# Side-chain replacements in a minibinder against Bordetella SycN

The starting design was a 63-residue minibinder that lay with its first strand along an exposed strand of its target, the Bordetella type III secretion chaperone SycN. Every structure described here, and every gain, loss or lack of change in binding, is a computed estimate rather than a measurement.

Target sequence: MNTADRALHQFGQDIGIEGLAFGPSGSASLALSNGRRLGVECVAGAALVHLAQRVERDAASVLLAAWKRAHGQRGSAASIQTSLWSEGSEDWIVAQTRLPERSLDAAALRLAVLGLTNWLDRLEA

Starting binder sequence: MKYTMREGKNEAYPDYDGILLYEEGGKYFAKLFDFDDESKDKTEEISKEDFEKQIRESYLRFV

This is the structural model for those sequences.
Amino acid sequence: MNTADRALHQFGQDIGIEGLAFGPSGSASLALSNGRRLGVECVAGAALVHLAQRVERDAASVLLAAWKRAHGQRGSAASIQTSLWSEGSEDWIVAQTRLPERSLDAAALRLAVLGLTNWLDRLEA
Amino acid sequence: MKYTMREGKNEAYPDYDGILLYEEGGKYFAKLFDFDDESKDKTEEISKEDFEKQIRESYLRFV
């Protein structure tokens, strides 16, 4: 069981999910009670952590305004990358952060998820 | 797919800060955003090949 497997398993236990594990493709996902989706994927030595939220049609303008505000800020860590994804009948805002896979632990996952949650919560304002 | 939009460094468009990719009327477009100077924002019709490459870039960031 590698570092990322242990981190994910412990993170799952911390939030009440037994046996949380990566699938064959190196990804894991959860549907959250608020309708958001949490995902973790290990690729190219990184753990990509994302939180996705379903959105209405005007989300592009809201997201663009948020990016322009963040773009001008000194000292802002650009650790959260966001995209808008439209496929089929659903549109999603995806907020993602990248962690080094080799040093991943449950605390790093919890902090990443908190940061992504806070970012998405601010869009709802 | 209606559209995909992302921010961040883009090797194909190094002078721009964000990109909106969409299809319309069987054609493929990229709307490019300069976050410092909106007068430089522009929309380009692009090839299907370039569109799919840009979508793959968005997908890799997501996955």

The binder's Y3 and M5 formed backbone hydrogen bonds with the target's S86 and L84, respectively. On one side of the paired strands, binder residues M5, E7, F33 and F35 covered a helical target surface comprising A60, L63, L64 and W67, with binder D36 and E38 reaching target H71 and K68. On the other, the binder's T4, I55, S58 and Y59 gathered around target W85, and its F62 met target V94. Each round was compared with the parent, the best design up to that point.

## Round 1: E7R

From what the model says, E7R likely diminished binding. The glutamate, in the binder's first strand, had rested against target W67. Arginine reversed the charge and lengthened the side chain, but the complex could not be modelled reliably, so the cause remained unclear.

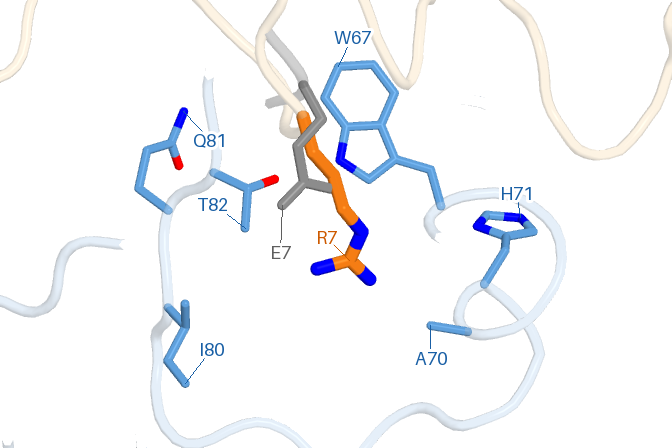
E7R near target W67, A70, H71 and T82, with the old side chain in gray, the new one in orange and target residues in blue. Throughout, dashed lines are the polar contacts of just the one model drawn; some don't hold up in repeat predictions, and the text doesn't count them.

## Round 2: V63L

With V63L, the binder appeared in the model to bind just as tightly. Neither valine nor the larger leucine at the binder's C-terminus kept a consistent contact with the target, which probably explains the indifference. The parent was retained.

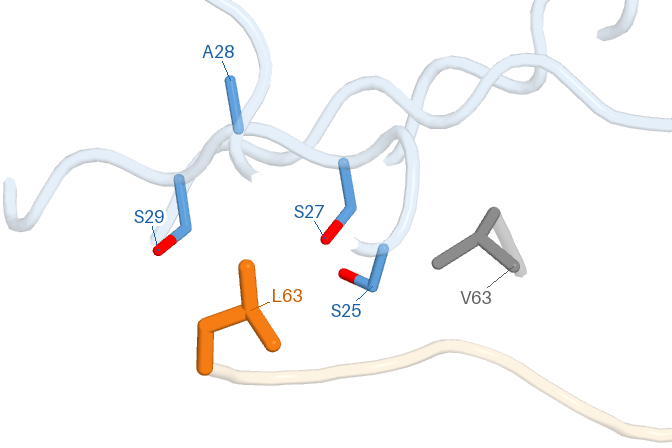
V63L with target S25, S27, A28 and S29, the old binder superimposed on the new pose.

## Round 3: M5G

Predicted binding moved downward after M5G. The methionine had extended from the binder's first strand to target A60, L63 and W67. The variant had no dependable placement, but glycine presumably left this hydrophobic patch unfilled and made the strand more flexible.

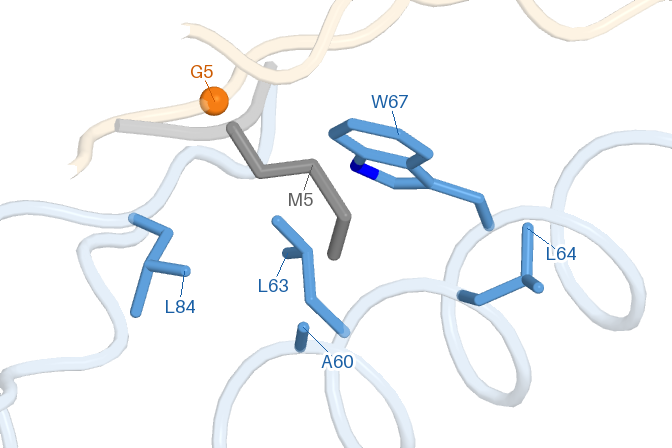
M5G with target A60, L63, L64, W67 and L84.

## Round 4: M5V

The model suggested that M5V greatly diminished binding, and again it could not position the binder with confidence. Valine is hydrophobic and suits strands, yet it is short and branches close to the backbone. The position therefore seemed to need methionine's reach toward the target helix as well.

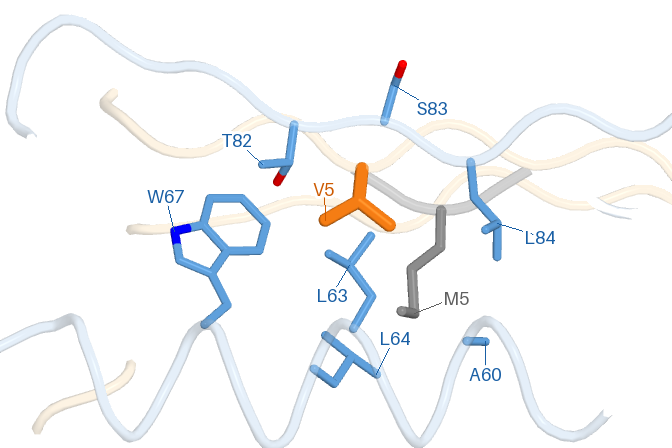
M5V with target A60, L63, L64, W67 and strand residues T82 to L84.

## Round 5: F35L

With F35L, the binder was predicted to bind far more tightly, and the variant became the parent. In this binder loop, phenylalanine had touched target L64, W67, K68 and H71, whereas leucine touched only W67 and H71. Elsewhere, binder M5 reached target L64, and new backbone hydrogen bonds joined binder K2 to target S86 and binder E7 to target T82. The smaller side chain may have let the binder settle closer and extend its strand pairing.

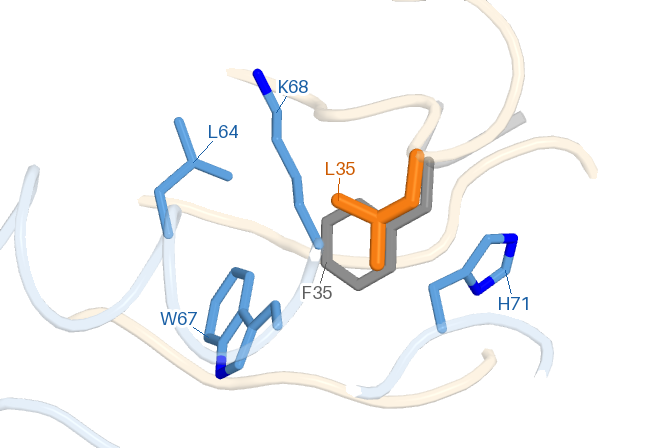
F35L with target L64, W67, K68 and H71.

## Round 6: T4S

Per the model, binding fell sharply after T4S. The threonine in the binder's first strand had lain against target W85 and hydrogen-bonded to the backbone of target L84. Serine kept the W85 contact but lost the bond despite having a hydroxyl. Threonine's methyl group may have oriented that hydroxyl and stiffened the strand.

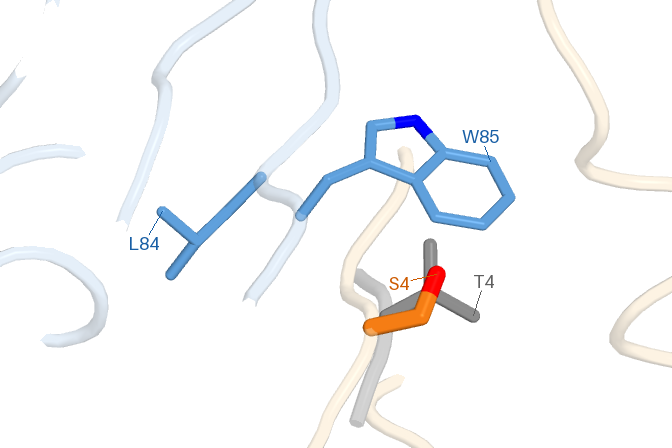
T4S beside target L84 and W85.

## Round 7: Y3Q

Y3Q likely had no effect on predicted binding, and the parent stood. Like tyrosine, glutamine touched target L84, paired with the S86 backbone and hydrogen-bonded to D91. It traded the ring's packing against S86 for a further hydrogen bond to that residue. The binder also lost its K2–S86 and T4–L84 bonds and the contact of R6 with target S83, so gains and losses may have cancelled.

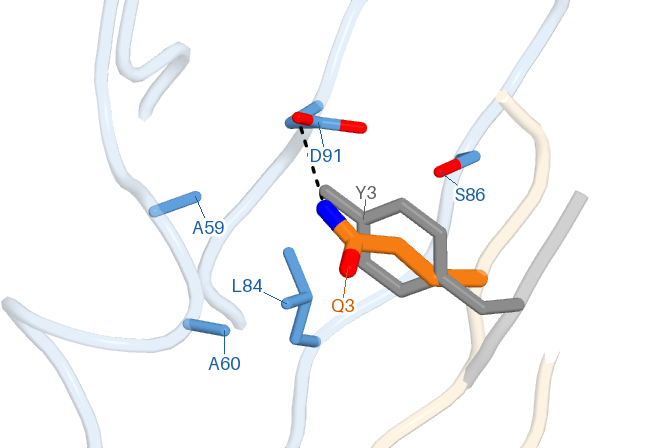
Y3Q with target A59, A60, L84, S86 and D91.

## Round 8: T4Y

With T4Y, the modelled binder appeared to hold the target less tightly. Tyrosine still met target W85, but the hydrogen bond to the target's L84 backbone disappeared, as did the contact between binder S58 and W85. The ring may have been too bulky for a space shared with the binder's helix.

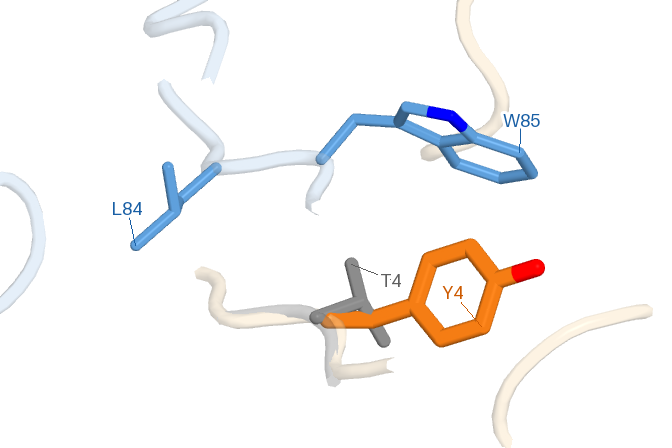
T4Y beside target L84 and W85.

## Round 9: F33G

Computed binding dropped steeply after F33G. From the binder's third strand, the phenylalanine had covered target L64 and W67. No trustworthy pose emerged for the variant. Removing the ring probably stripped away hydrophobic contact and may also have loosened the binder's own sheet.

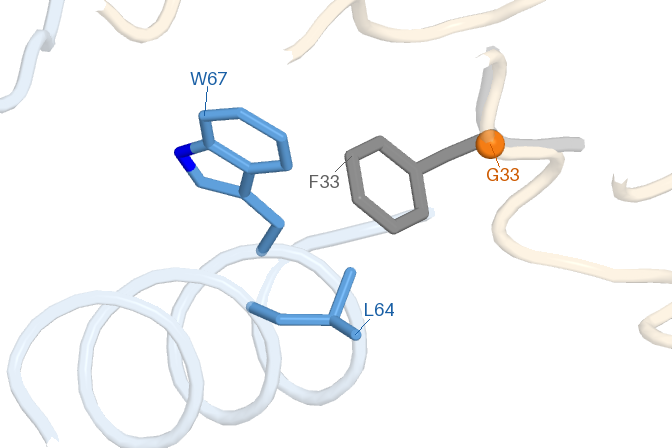
F33G with target L64 and W67, the variant superimposed on the earlier design's pose.

## Round 10: E7L

According to the model, E7L likely weakened binding severely. The binder's glutamate had leaned on target W67 while its backbone paired with target T82. The leucine complex was too uncertain to interpret, although the outcome suggested that hydrophobicity alone did not suit this position next to the tryptophan.

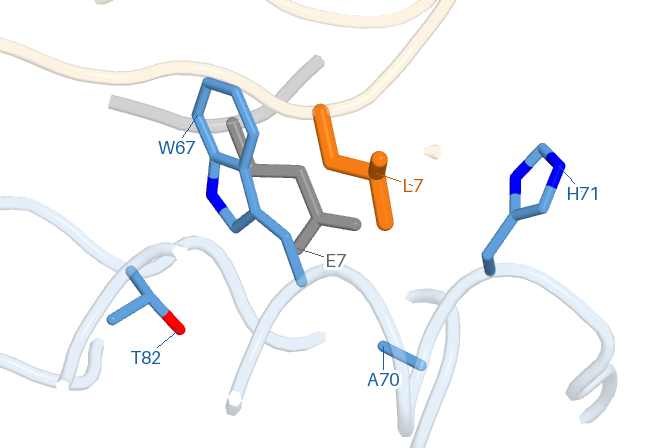
E7L with target W67, A70, H71 and T82.

## Round 11: T4Y/V63L

With T4Y/V63L, the binder was expected to bind far less tightly. Tyrosine again kept target W85 at the expense of the bond to target L84 and of binder S58's contact with W85. At the binder's terminus, valine had only grazed target R98, and leucine found no lasting partner. The pair fared worse than T4Y alone on the same parent, a difference these small contact changes did little to explain.

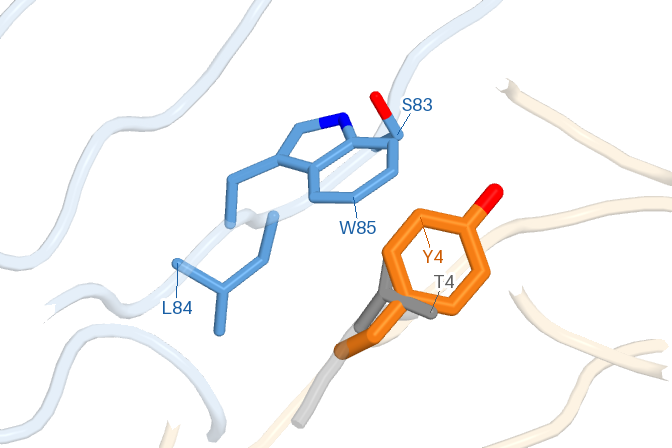
T4Y, from the double replacement, with target S83, L84 and W85.

## Round 12: Y3M

Modelled binding moved far downward after Y3M. Methionine preserved the contact with target L84 and the backbone pairing with S86, but lost the packing against S86 and the hydrogen bond to D91. The binder changed position, its K2 and R6 parting from target S86 and S83. Because glutamine had been tolerated, the missing polar group seemed a likelier cause than the missing ring.

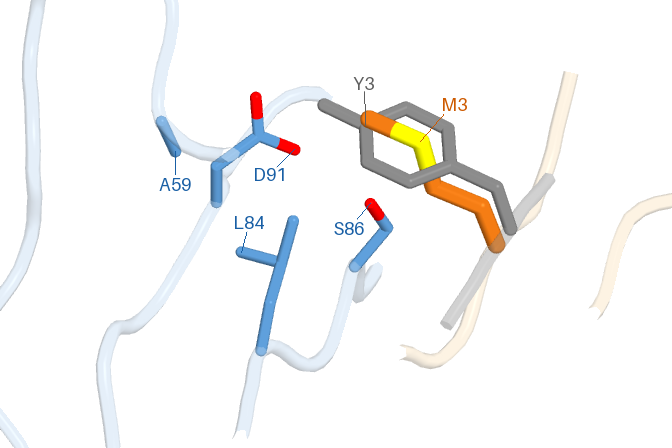
Y3M with target A59, L84, S86 and D91.

## Round 13: E7R

From what the model says, E7R likely enhanced binding in the F35L background, and it was carried forward. Arginine kept glutamate's contact with target W67 and backbone bond to T82, and its long, polar side chain added a hydrogen bond to target H71. The same replacement had been unfavorable in round 1, when the binder still carried F35. Since position 35 also bordered W67 and H71, leucine may have made room for the arginine.

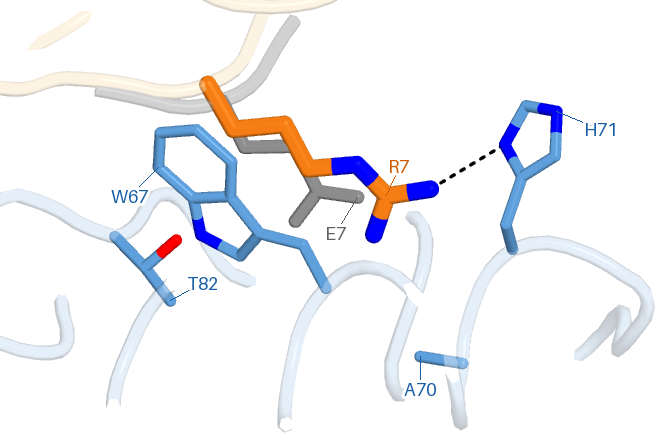
E7R with target W67, A70, H71 and T82.

## Round 14: E38D

With E38D, the binder appeared in the model to bind much less tightly. Aspartate preserved this binder loop's salt bridge to target K68, but binder K2 lost its pairing with target S86, and binder S58 left target W85. Holding the bridge with a shorter side chain may have pulled the binder out of line, although the local contacts did not account for so large a loss.

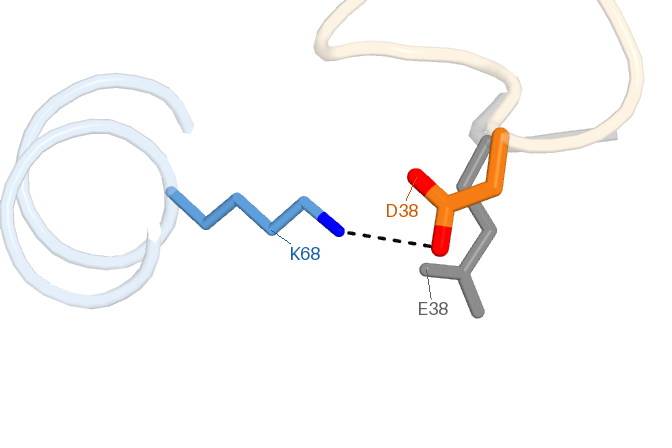
E38D opposite target K68.

## Round 15: T4Y

Per the model, binding declined sharply when T4Y was made in the current parent. Tyrosine now lay against target S83, giving up both threonine's contact with W85 and its bond to the L84 backbone. Binder R7 and S58 also lost their links to target H71 and W85. Every replacement of T4 had sacrificed the L84 bond, pointing to a need for threonine's particular geometry.

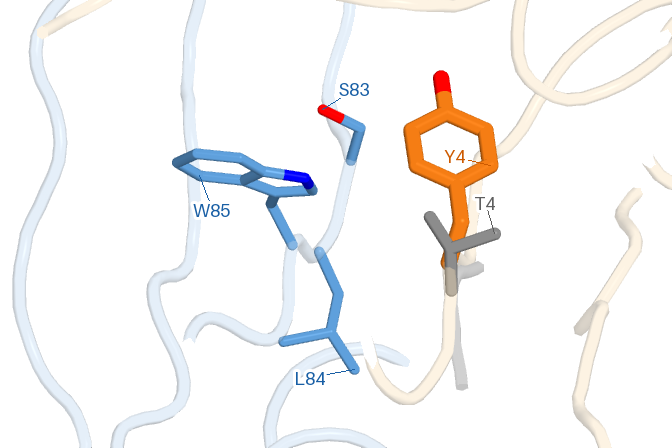
T4Y with target S83, L84 and W85.

## Round 16: M5G

The prediction for M5G on this parent was greatly diminished binding. Methionine had touched target A60, L63, L64, W67 and L84, whereas glycine made only a backbone hydrogen bond to target S83. The binder slid to a new position in which its R7 met target A70, A78 and Q81, while its K2, Y3, T4 and residue 5 lost their bonds to target S86 and L84. Methionine thus seemed to hold the strands in register.

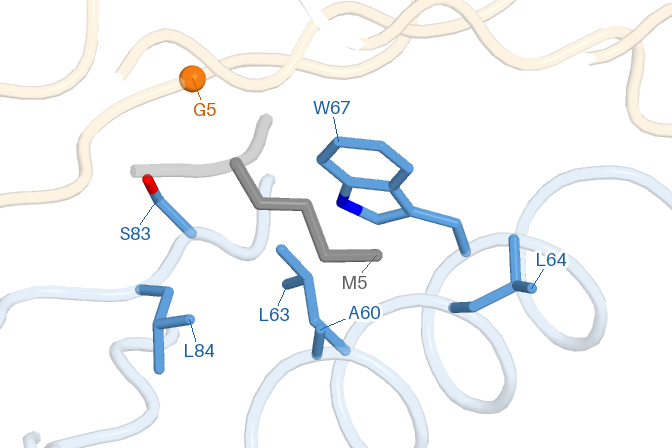
M5G with target A60, L63, L64, W67, S83 and L84.

## Round 17: G18A

With G18A, the binder was computed to bind far less tightly. The glycine in its second strand had only brushed target W67, and alanine pressed against it. Binder L35 gained target K68, but binder F33 lost W67 and binder D36 no longer nestled against target H71. The added methyl probably acted as a wedge, displacing more useful contacts.

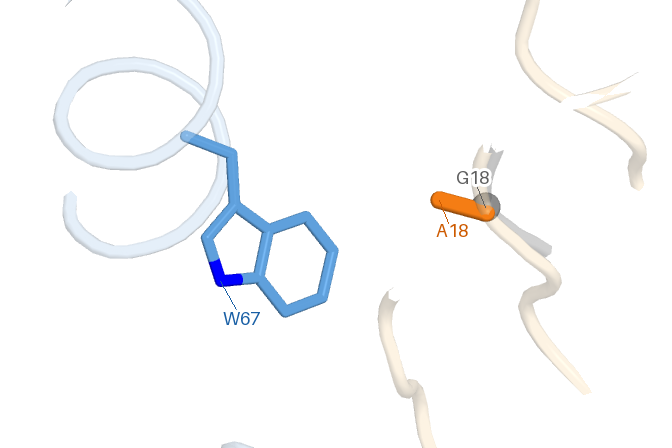
G18A beside target W67.

## Round 18: Y3Q/R6F

Predicted binding moved upward after Y3Q/R6F, and both replacements entered the parent. Glutamine kept the contact with target L84 and the pairing with S86, exchanged packing for another hydrogen bond at S86, and bonded to target D91, which tyrosine had not done in this background. Arginine at binder position 6 had merely skimmed target W67, T82 and S83, whereas phenylalanine settled against S83 and W85, a plausible partner for an aromatic ring.

Binder L20, I55 and F62 gained interactions with target A60, W85 and Q96, respectively, while binder K2 lost its bond to S86 and R7 its bonds to H71 and T82. Y3Q had been neutral on an earlier parent and R6F was never tested alone, so neither could be credited separately.

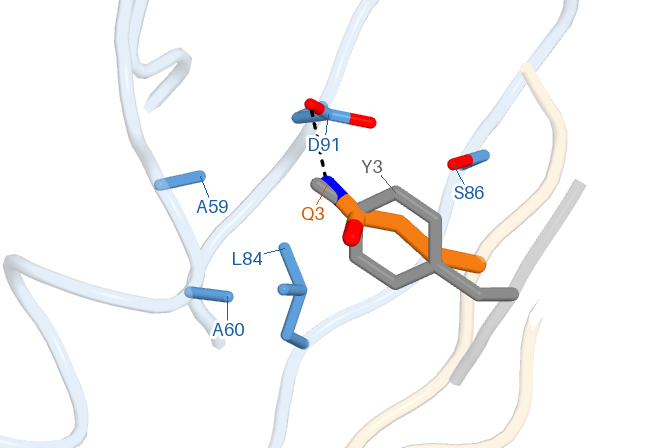
Y3Q, from the double replacement, with target A59, A60, L84, S86 and D91.

## Round 19: F62S

From what the model says, F62S likely left binding unchanged, and the parent was kept. The phenylalanine in the binder's helix had touched target Q81, T82, S83, V94 and Q96. Serine retained only the backbone hydrogen bond to Q96, suggesting that the ring's broad contact contributed little overall.

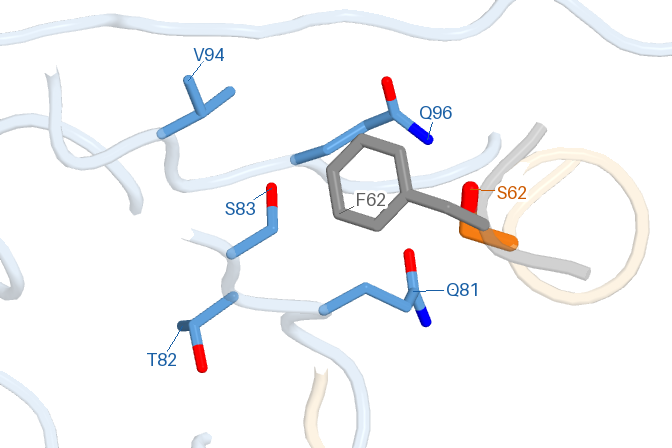
F62S with target Q81, T82, S83, V94 and Q96.

## The resulting design and the target's preferences

The best design was that of round 18, carrying Y3Q/R6F/E7R/F35L. Its interface was modelled with confidence, and it was predicted to bind far better than the starting design.

Final binder sequence: MKQTMFRGKNEAYPDYDGILLYEEGGKYFAKLFDLDDESKDKTEEISKEDFEKQIRESYLRFV

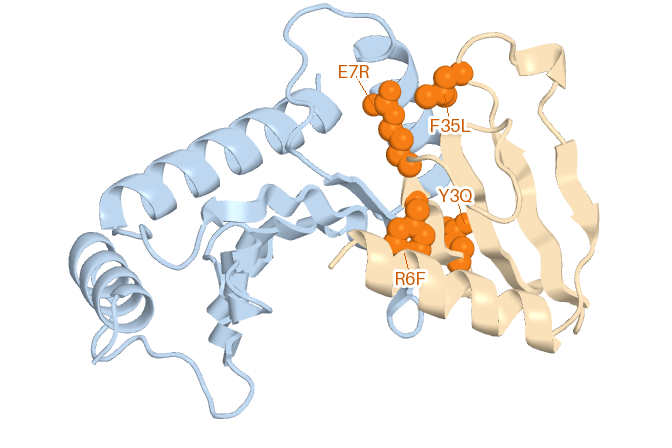
The whole final complex, with the target in pale blue, the binder in pale orange and side chains that differ from the start as orange spheres.

The predictions favored a binder strand paired with target L84 to S86 and anchored on both sides. Facing the target helix, they favored a long hydrophobic methionine at binder position 5, phenylalanine over glycine at 33, the smaller leucine at 35 and glycine at 18. Facing target W85, they favored threonine at binder position 4, with phenylalanine at 6 supported only in combination with Y3Q. At the edges, they favored a hydrogen-bonding tyrosine or glutamine at binder position 3 near target D91, glutamate at 38 opposite target K68, and arginine at 7 once leucine occupied 35. Binder position 62 tolerated serine, and 63 tolerated leucine when changed alone in the starting design.

The predictions disfavored shortening binder residues 5, 33 or 38, replacing T4 with either serine or tyrosine, placing the nonpolar methionine at 3 or leucine at 7, and crowding target W67 from position 18.